# Designing a nanobody against the UPF0235 protein EYN52_12235

The nanobody covers a helix near the C-terminus of EYN52_12235, a UPF0235 protein from unclassified Alphaproteobacteria, along with neighbouring loops and a strand near the N-terminus. All structures and binding effects described here are inferred by computation, and none is measured.

Target sequence: MSSRPFIATEDGVTVFIRATTKASRAGATGIYKDCQNKNFLSLSVTVSAVKGYANKRIIKELAKICGVAPRRVTLCAGAYGRHKRFHVSGDPVALSAALNRAVP

Starting nanobody: EVQLVESGGGLVQPGGSLRLSCAASGVTFSTNAMGWFRQAPGKGREFVATHSDIFGDGRTNYADSVKGRFTISRDNAGNSVYLQMNSLRAEDTAVYYCLFSEKRGPGPDDFKRYWGQGTQVTVSS

In silico complex, binder last:
């Protein structure tokens, strides 16, 4: 049916994010499926989309979910859009387990 | 240190089945996960499947390309992992690597990874 919103790689995981800005609370809120059936982890942040503030906060939230330092989270695509791709460096099995726990 | 021995690879016709095994020795820490990656010629290593007890819940995860065809399972003693591969296709041809990931401390980066030497799976008529 659906794929997970992340892909394990040799050196970490690639995570597909749908960002919601100006939310009342930060955190993972579920899986969003777009019209091409691609899955994204819905992630809310409390800051606005202005001048990359959202991207910085998303990095912090992903790092928290994955249990890694923020420097291990890198924005790969979608700097200016709601649909973004990040890479989290580290142990791919541990990172996949953490992401699975964050999204039922 | 942890050492991994893979077995069960071979040559099989499309639609066939193989069962891969990976035995871990030298395991010191009980909080760990095991799994499989594969590498086809000219490509990087790609994720196949994992079984994780890092959060105590024994969760499995599969790449979309193998879901419904491959099943990962784990020995109750916790030191061996198996990959049952059914309905094999030519695109499953690769060297399959066992991965063992062990939590060695309380910190977020306190994991140690170990890779096996690989076992060749060839799907050809």
């Amino acid at each position: 049916m659906s794929s997970r919103p992340f892909i394990a790689t040799e050196d970490g995981v690639t995570v597909f994010i749908r960002a919601t800005t100006k939310a009342s609370r930060a955190g993972a809120t579920g899986i969003y499926k777009d019209c091409q059936n691609k899955n994204f982890l819905s992630l809310s942040v409390t800051v606005s989309a202005v001048k990359g503030y959202a991207n910085k906060r998303i990095i912090k939230e992903l790092a928290k979910i994955c249990g890694v330092a923020p420097r291990r989270v890198t924005l790969c695509a979608g700097a200016y859009g709601r649909h973004k791709r990040f890479h989290v460096s580290g142990d791919p099995v541990a990172l996949s387990a953490a992401l699975n726990r964050a999204v039922p | 240190e942890v050492q991994l021995v893979e077995s069960g690879g071979g040559l099989v016709q499309p639609g066939g089945s193989l069962r891969l095994s990976c035995a871990a020795s030298g395991v010191t820490f009980s909080t760990n996960a095991m799994g499989w990656f594969r590498q086809a010629p000219g490509k990087g290593r790609e994720f196949v499947a994992t079984h994780s007890d890092i959060f105590g819940d024994g969760r499995t995860n599969y790449a979309d390309s193998v879901k419904g065809r491959f099943t990962i399972s784990r020995d109750n003693a916790g030191n061996s992992v198996y990959l049952q591969m059914n309905s094999l296709r030519a695109e499953d041809t690769a060297v399959y690597y066992c991965l063992f990931s062990e939590k060695r401390g309380p910190g977020p980066d306190d994991f140690k990874r170990y890779w096996g030497q690989g076992t060749q799976v060839t799907v050809s008529s």

Residues are numbered sequentially along each chain, without an antibody numbering scheme. Each variant makes one edit to the current lead, which is initially the starting nanobody.

## CDR3 and the target's charged residues

Q: Is R113N predicted to sacrifice binding strength?

A: Yes, a great deal. In CDR3, R113 forms a salt bridge with target D91, rests against D91 and P92, and hydrogen-bonds to the E10 backbone. Asparagine is shorter and uncharged, but the variant has no reliable binding pose, so the cause is uncertain.

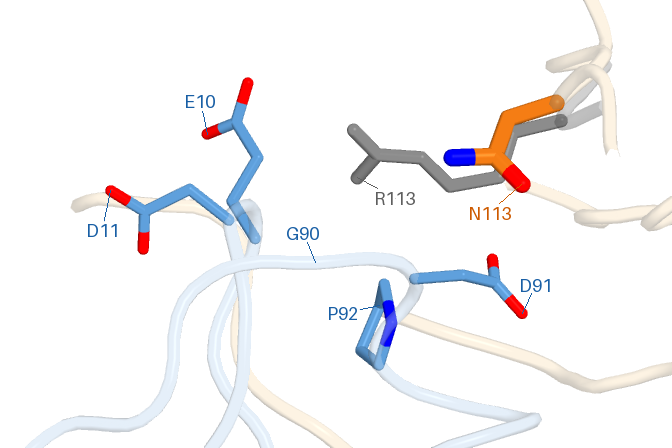
R113N overlaid on the earlier pose near target E10, D91 and P92, with the old side chain gray, the new one orange and target residues blue. The close-ups each come from a single predicted structure, whose polar contacts are dashed; some don't hold up in repeat predictions, and the text doesn't count them.

Q: How would you characterise the modelled effect of D109G on binding?

A: Neutral: binding is about unaltered, and the lead stays. The CDR3 aspartate lies against target R72 in a salt bridge, whereas glycine only grazes target C66 and G67. The charge pair appears dispensable.

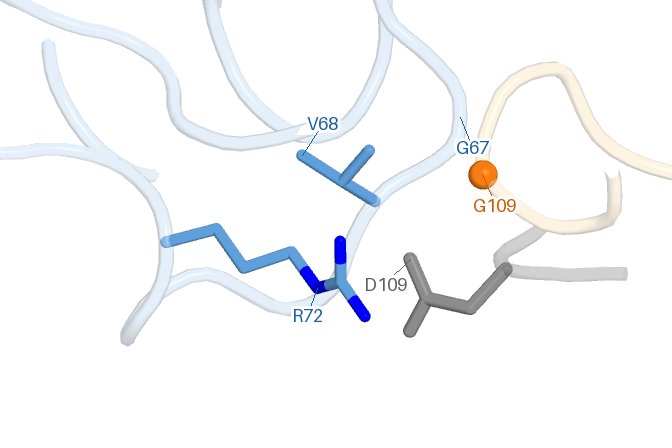
D109G beside target G67, V68 and R72.

## Around the target's V93 and D91

Q: Is the L99F variant predicted to improve on the current lead?

A: No, it is a large step backward. L99, at the base of CDR3, sits against V93 of the target helix. Phenylalanine is also hydrophobic but yields no dependable pose, perhaps because its rigid ring does not fit there.

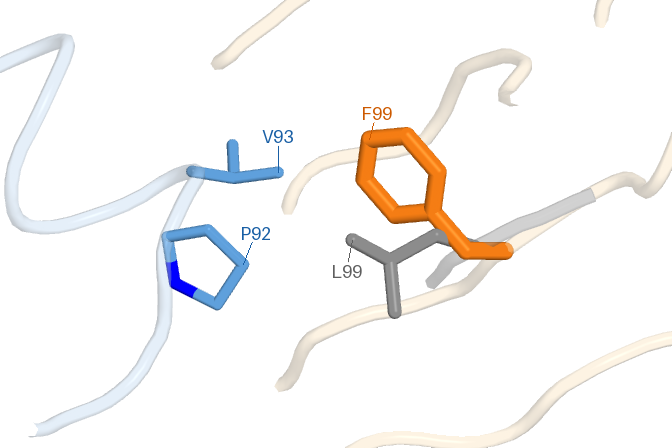
L99F beside target P92 and V93.

Q: By your best estimate, does A33W strengthen, weaken or preserve binding?

A: It weakens binding sharply, by this prediction. The methyl group of A33 in CDR1 meets target V93. With tryptophan the nanobody cannot be placed confidently, which suggests too little room for an indole ring.

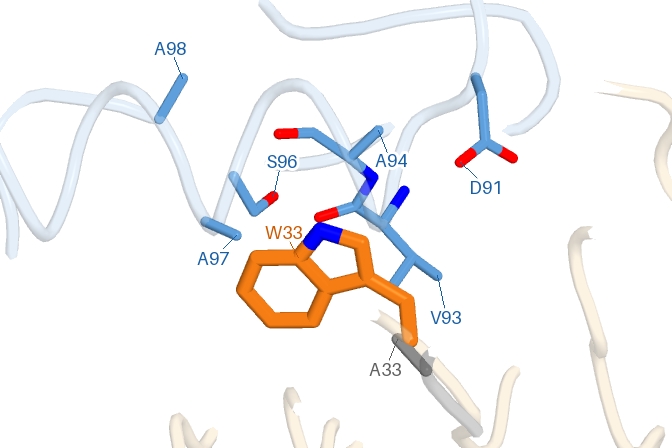
A33W overlaid on the earlier pose near target V93, A94 and A97.

Q: Is A33L expected to be deleterious to binding?

A: Yes, severely. Leucine is smaller than tryptophan, yet alanine's contact with target V93 again gives way to an uncertain pose. Even moderate bulk seems to crowd the helix.

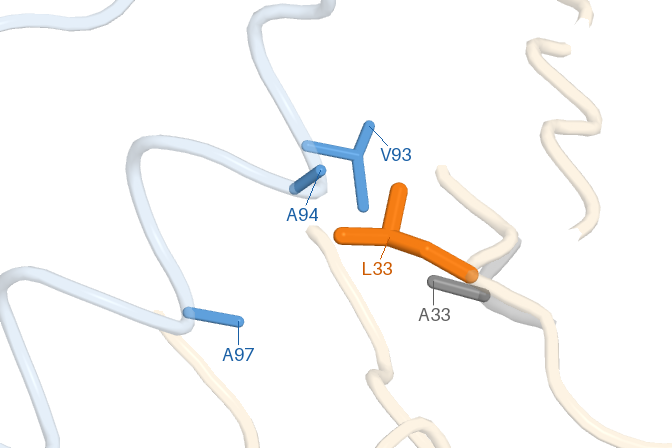
A33L overlaid on the earlier pose near target V93, A94 and A97.

Q: Which is predicted to bind more tightly, the S101N variant or the current lead?

A: The lead, by a wide margin. S101 in CDR3 hydrogen-bonds to target D91. Asparagine can also donate hydrogen bonds, but no trustworthy pose emerges, possibly because its amide reaches too far.

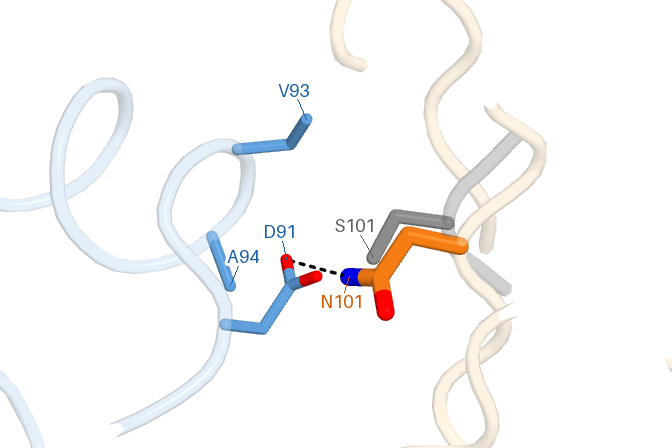
S101N beside target D91, V93 and A94.

Q: Does R113G cost binding strength in the model?

A: No, strength is roughly preserved, and the lead is retained. Glycine gives up arginine's salt bridge and hydrogen bond and merely brushes target D91, while framework F37 gains contact with target A8. Arginine's interactions therefore seem inessential, and their loss does not explain why asparagine fares so poorly.

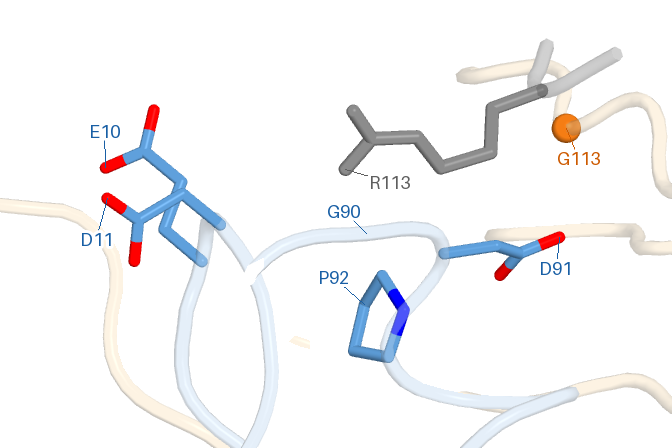
R113G beside target E10, D91 and P92.

Q: What is the predicted effect of S101H on binding?

A: Strongly unfavourable. Serine's hydrogen bond to target D91 is traded for an imidazole ring, and no convincing pose results. Together with S101N, this suggests that the site needs a small side chain as well as suitable polarity.

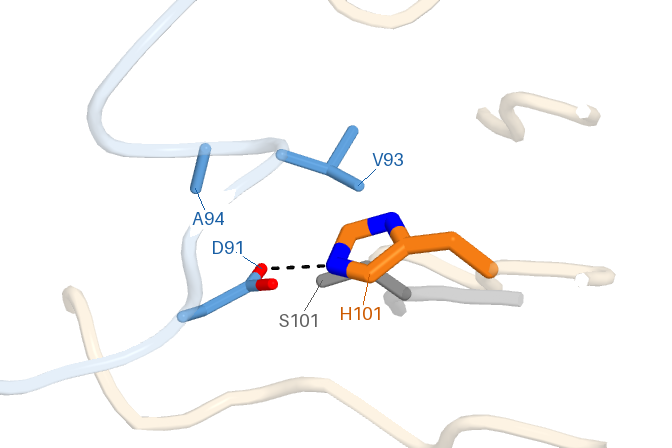
S101H beside target D91, V93 and A94.

Q: Is the T50V variant an improvement on the current lead, as modelled?

A: No, it is roughly equal and is not adopted. In CDR2, threonine and the similarly shaped valine both lie against target V93, so the hydroxyl seems unnecessary. Elsewhere, binder F37 meets target A8, and binder R45 and D57 form salt bridges with target E10 and R101 respectively, without a net benefit.

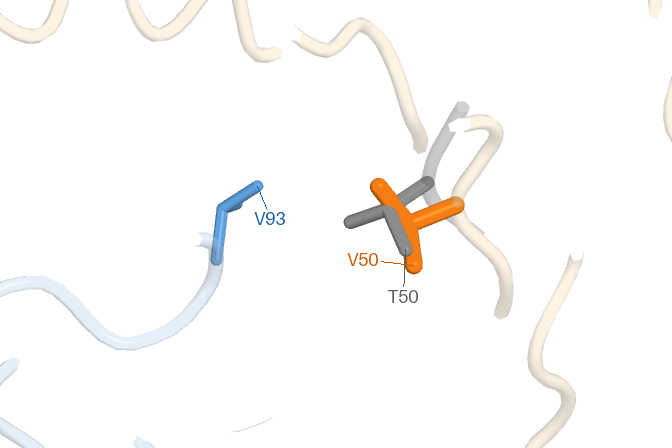
T50V beside target V93.

Q: Would you expect T50E to strengthen, weaken or preserve binding?

A: It is computed to weaken binding greatly. Threonine's contact with target V93 is replaced by an unreliable pose. Glutamate probably brings too much length and charge to a nonpolar spot that accepts threonine or valine.

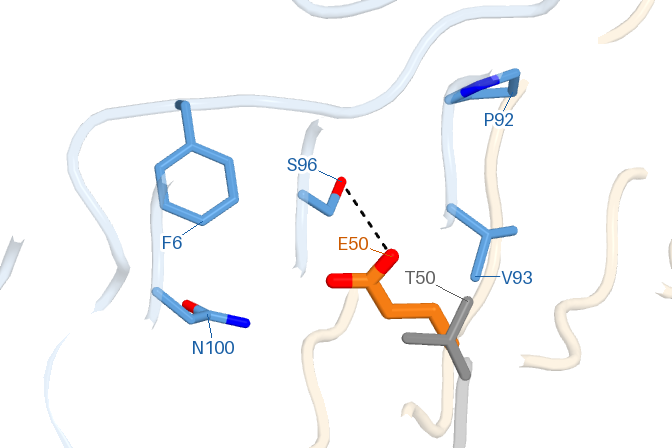
T50E beside target F6, P92, V93 and S96.

## The CDRs along the helix and the G67 loop

Q: Is D109F predicted to harm binding?

A: No, it is about neutral, and the lead stands. The salt bridge to target R72 disappears and phenylalanine settles against target G67, while binder D57 pairs with target R101. With aspartate, glycine and phenylalanine faring alike, this position looks permissive.

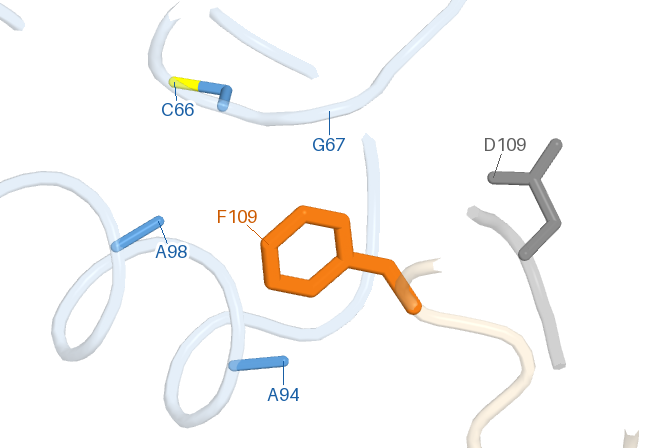
D109F near target C66 and G67, with the old binder overlaid on the new pose.

Q: Between the A33G variant and the current lead, which has the tighter modelled binding?

A: The A33G variant, which becomes the lead. Without alanine's methyl group, this CDR1 position hardly reaches target V93, and binder K67 gains a hydrogen bond to the backbone of target S2. Given the results with leucine and tryptophan, a plausible reading is that less bulk lets the helix seat more comfortably.

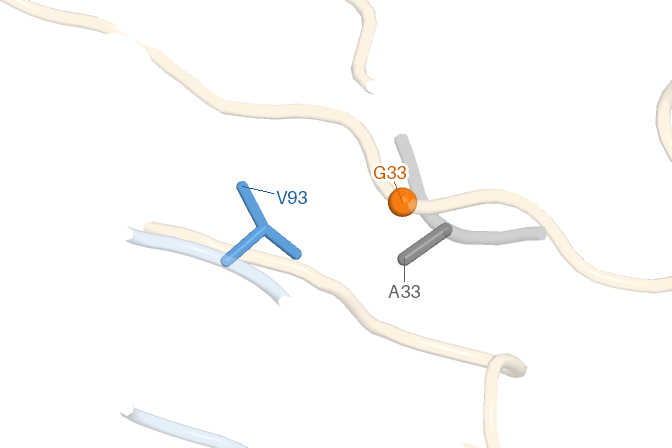
A33G beside target V93.

Q: Does I54L give up any predicted binding strength?

A: No, strength is about the same, and the A33G lead stays. In that lead, I54 of CDR2 touches target V93 and A94, whereas leucine touches only A94. Either branched hydrocarbon seems adequate against this nonpolar stretch.

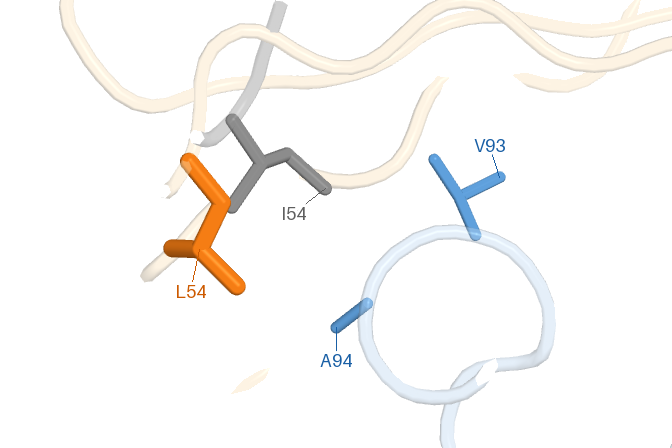
I54L beside target V93 and A94.

Q: How would you describe the computed effect of P108L on binding?

A: Favourable: binding improves, and the edit joins A33G in the lead. Both proline and leucine at this CDR3 position rest on target G67, and binder K67 loses its hydrogen bond to target S2. These contacts do not explain the gain, though leucine may cover the target loop better or free the CDR3 backbone.

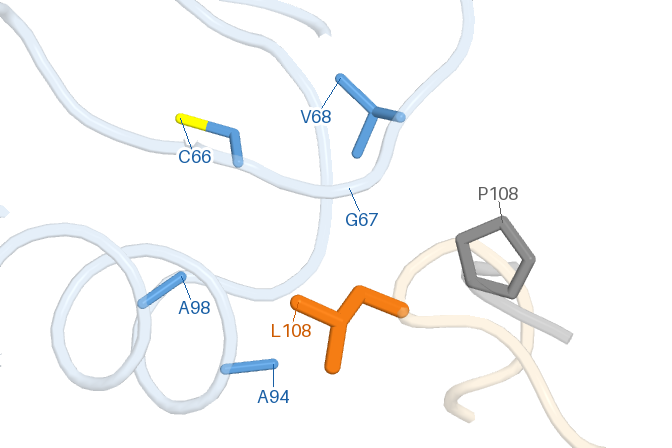
P108L beside target C66, G67 and V68.

## Near the target's R4 and D91

Q: Is the R59F variant predicted to do better than the current lead?

A: Yes, it is an improvement and is carried forward. R59 in CDR2 touches target N100 but holds its positive charge close to target R4. Phenylalanine keeps the N100 contact and adds target R4, S96 and A97, so it probably both relieves repulsion and broadens the packing. Binder D64 also gains a hydrogen bond to target S3, while binder L99 loses its hold on target V93.

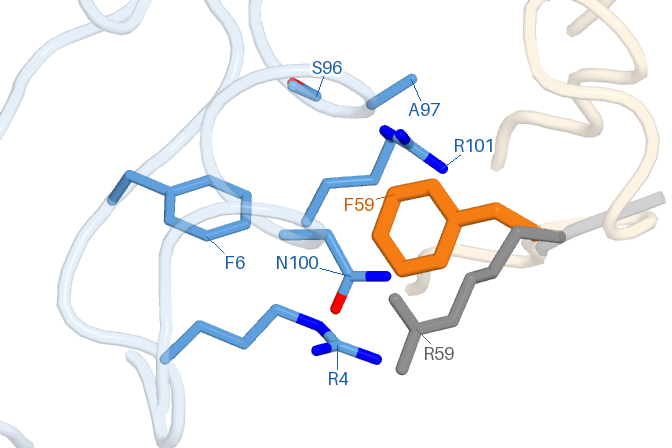
R59F beside target R4, S96, A97 and N100.

Q: What is your estimate for L99E: stronger, weaker or unchanged binding?

A: Much weaker, by this prediction, so the lead is kept. L99 now only skims target P92 and V93, but glutamate puts a negative charge near target D91, where repulsion is likely. Binder F37, D64 and S101 lose interactions with target T9, S3 and V93 respectively. New ones, from binder F47 to target T9 and binder N61 to target S96, do not make up the difference.

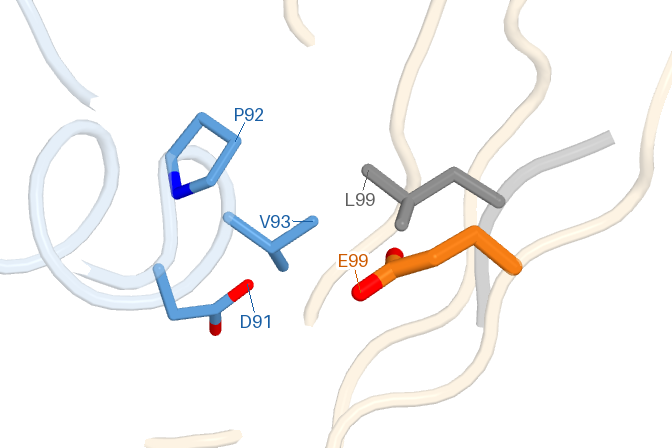
L99E beside target D91, P92 and V93.

## The whole interface

The best design combines A33G+P108L+R59F. It is predicted to bind far better than the starting nanobody, with a confidently modelled interface.

Final nanobody: EVQLVESGGGLVQPGGSLRLSCAASGVTFSTNGMGWFRQAPGKGREFVATHSDIFGDGFTNYADSVKGRFTISRDNAGNSVYLQMNSLRAEDTAVYYCLFSEKRGPGLDDFKRYWGQGTQVTVSS

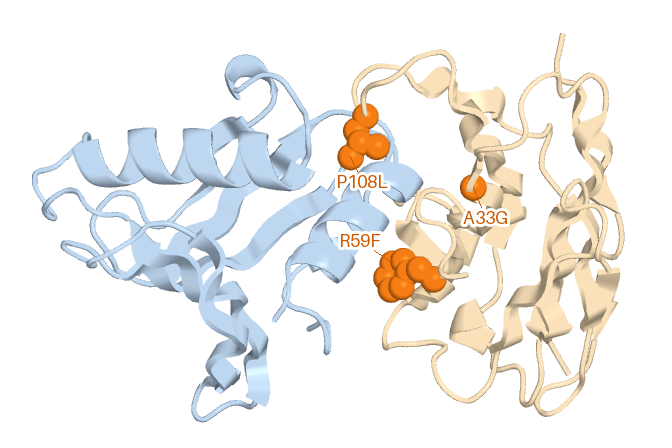
The final complex, with the target pale blue, the binder pale orange and the side chains that differ from the start as orange spheres.

## What this target wants from a binder

The predictions favor a close, largely nonpolar fit over the target helix. Binder T50, I54 and S101 surround target V93, F55 covers target A97, A98 and R101, and F111 lies on target D91 and A94. Beside the helix, framework F37, R45, F47 and W115 cover target A8 to E10. F55, F111 and these framework residues are never edited, so their importance is inferred from contacts alone.

Near the helix, the predictions favor glycine at binder position 33, threonine or valine at 50, isoleucine or leucine at 54, and leucine at 99. At 101 they favor serine, which hydrogen-bonds to target D91. Farther out, they prefer phenylalanine to arginine at 59, next to target R4, and leucine to proline at 108, against target C66 and G67. The salt bridges from binder D109 and R113 each appear optional, although asparagine at 113 is poorly tolerated.

The main things to avoid, by these predictions, are added bulk at binder positions 33, 99 and 101, glutamate at 50 or 99, and a positive charge facing target R4.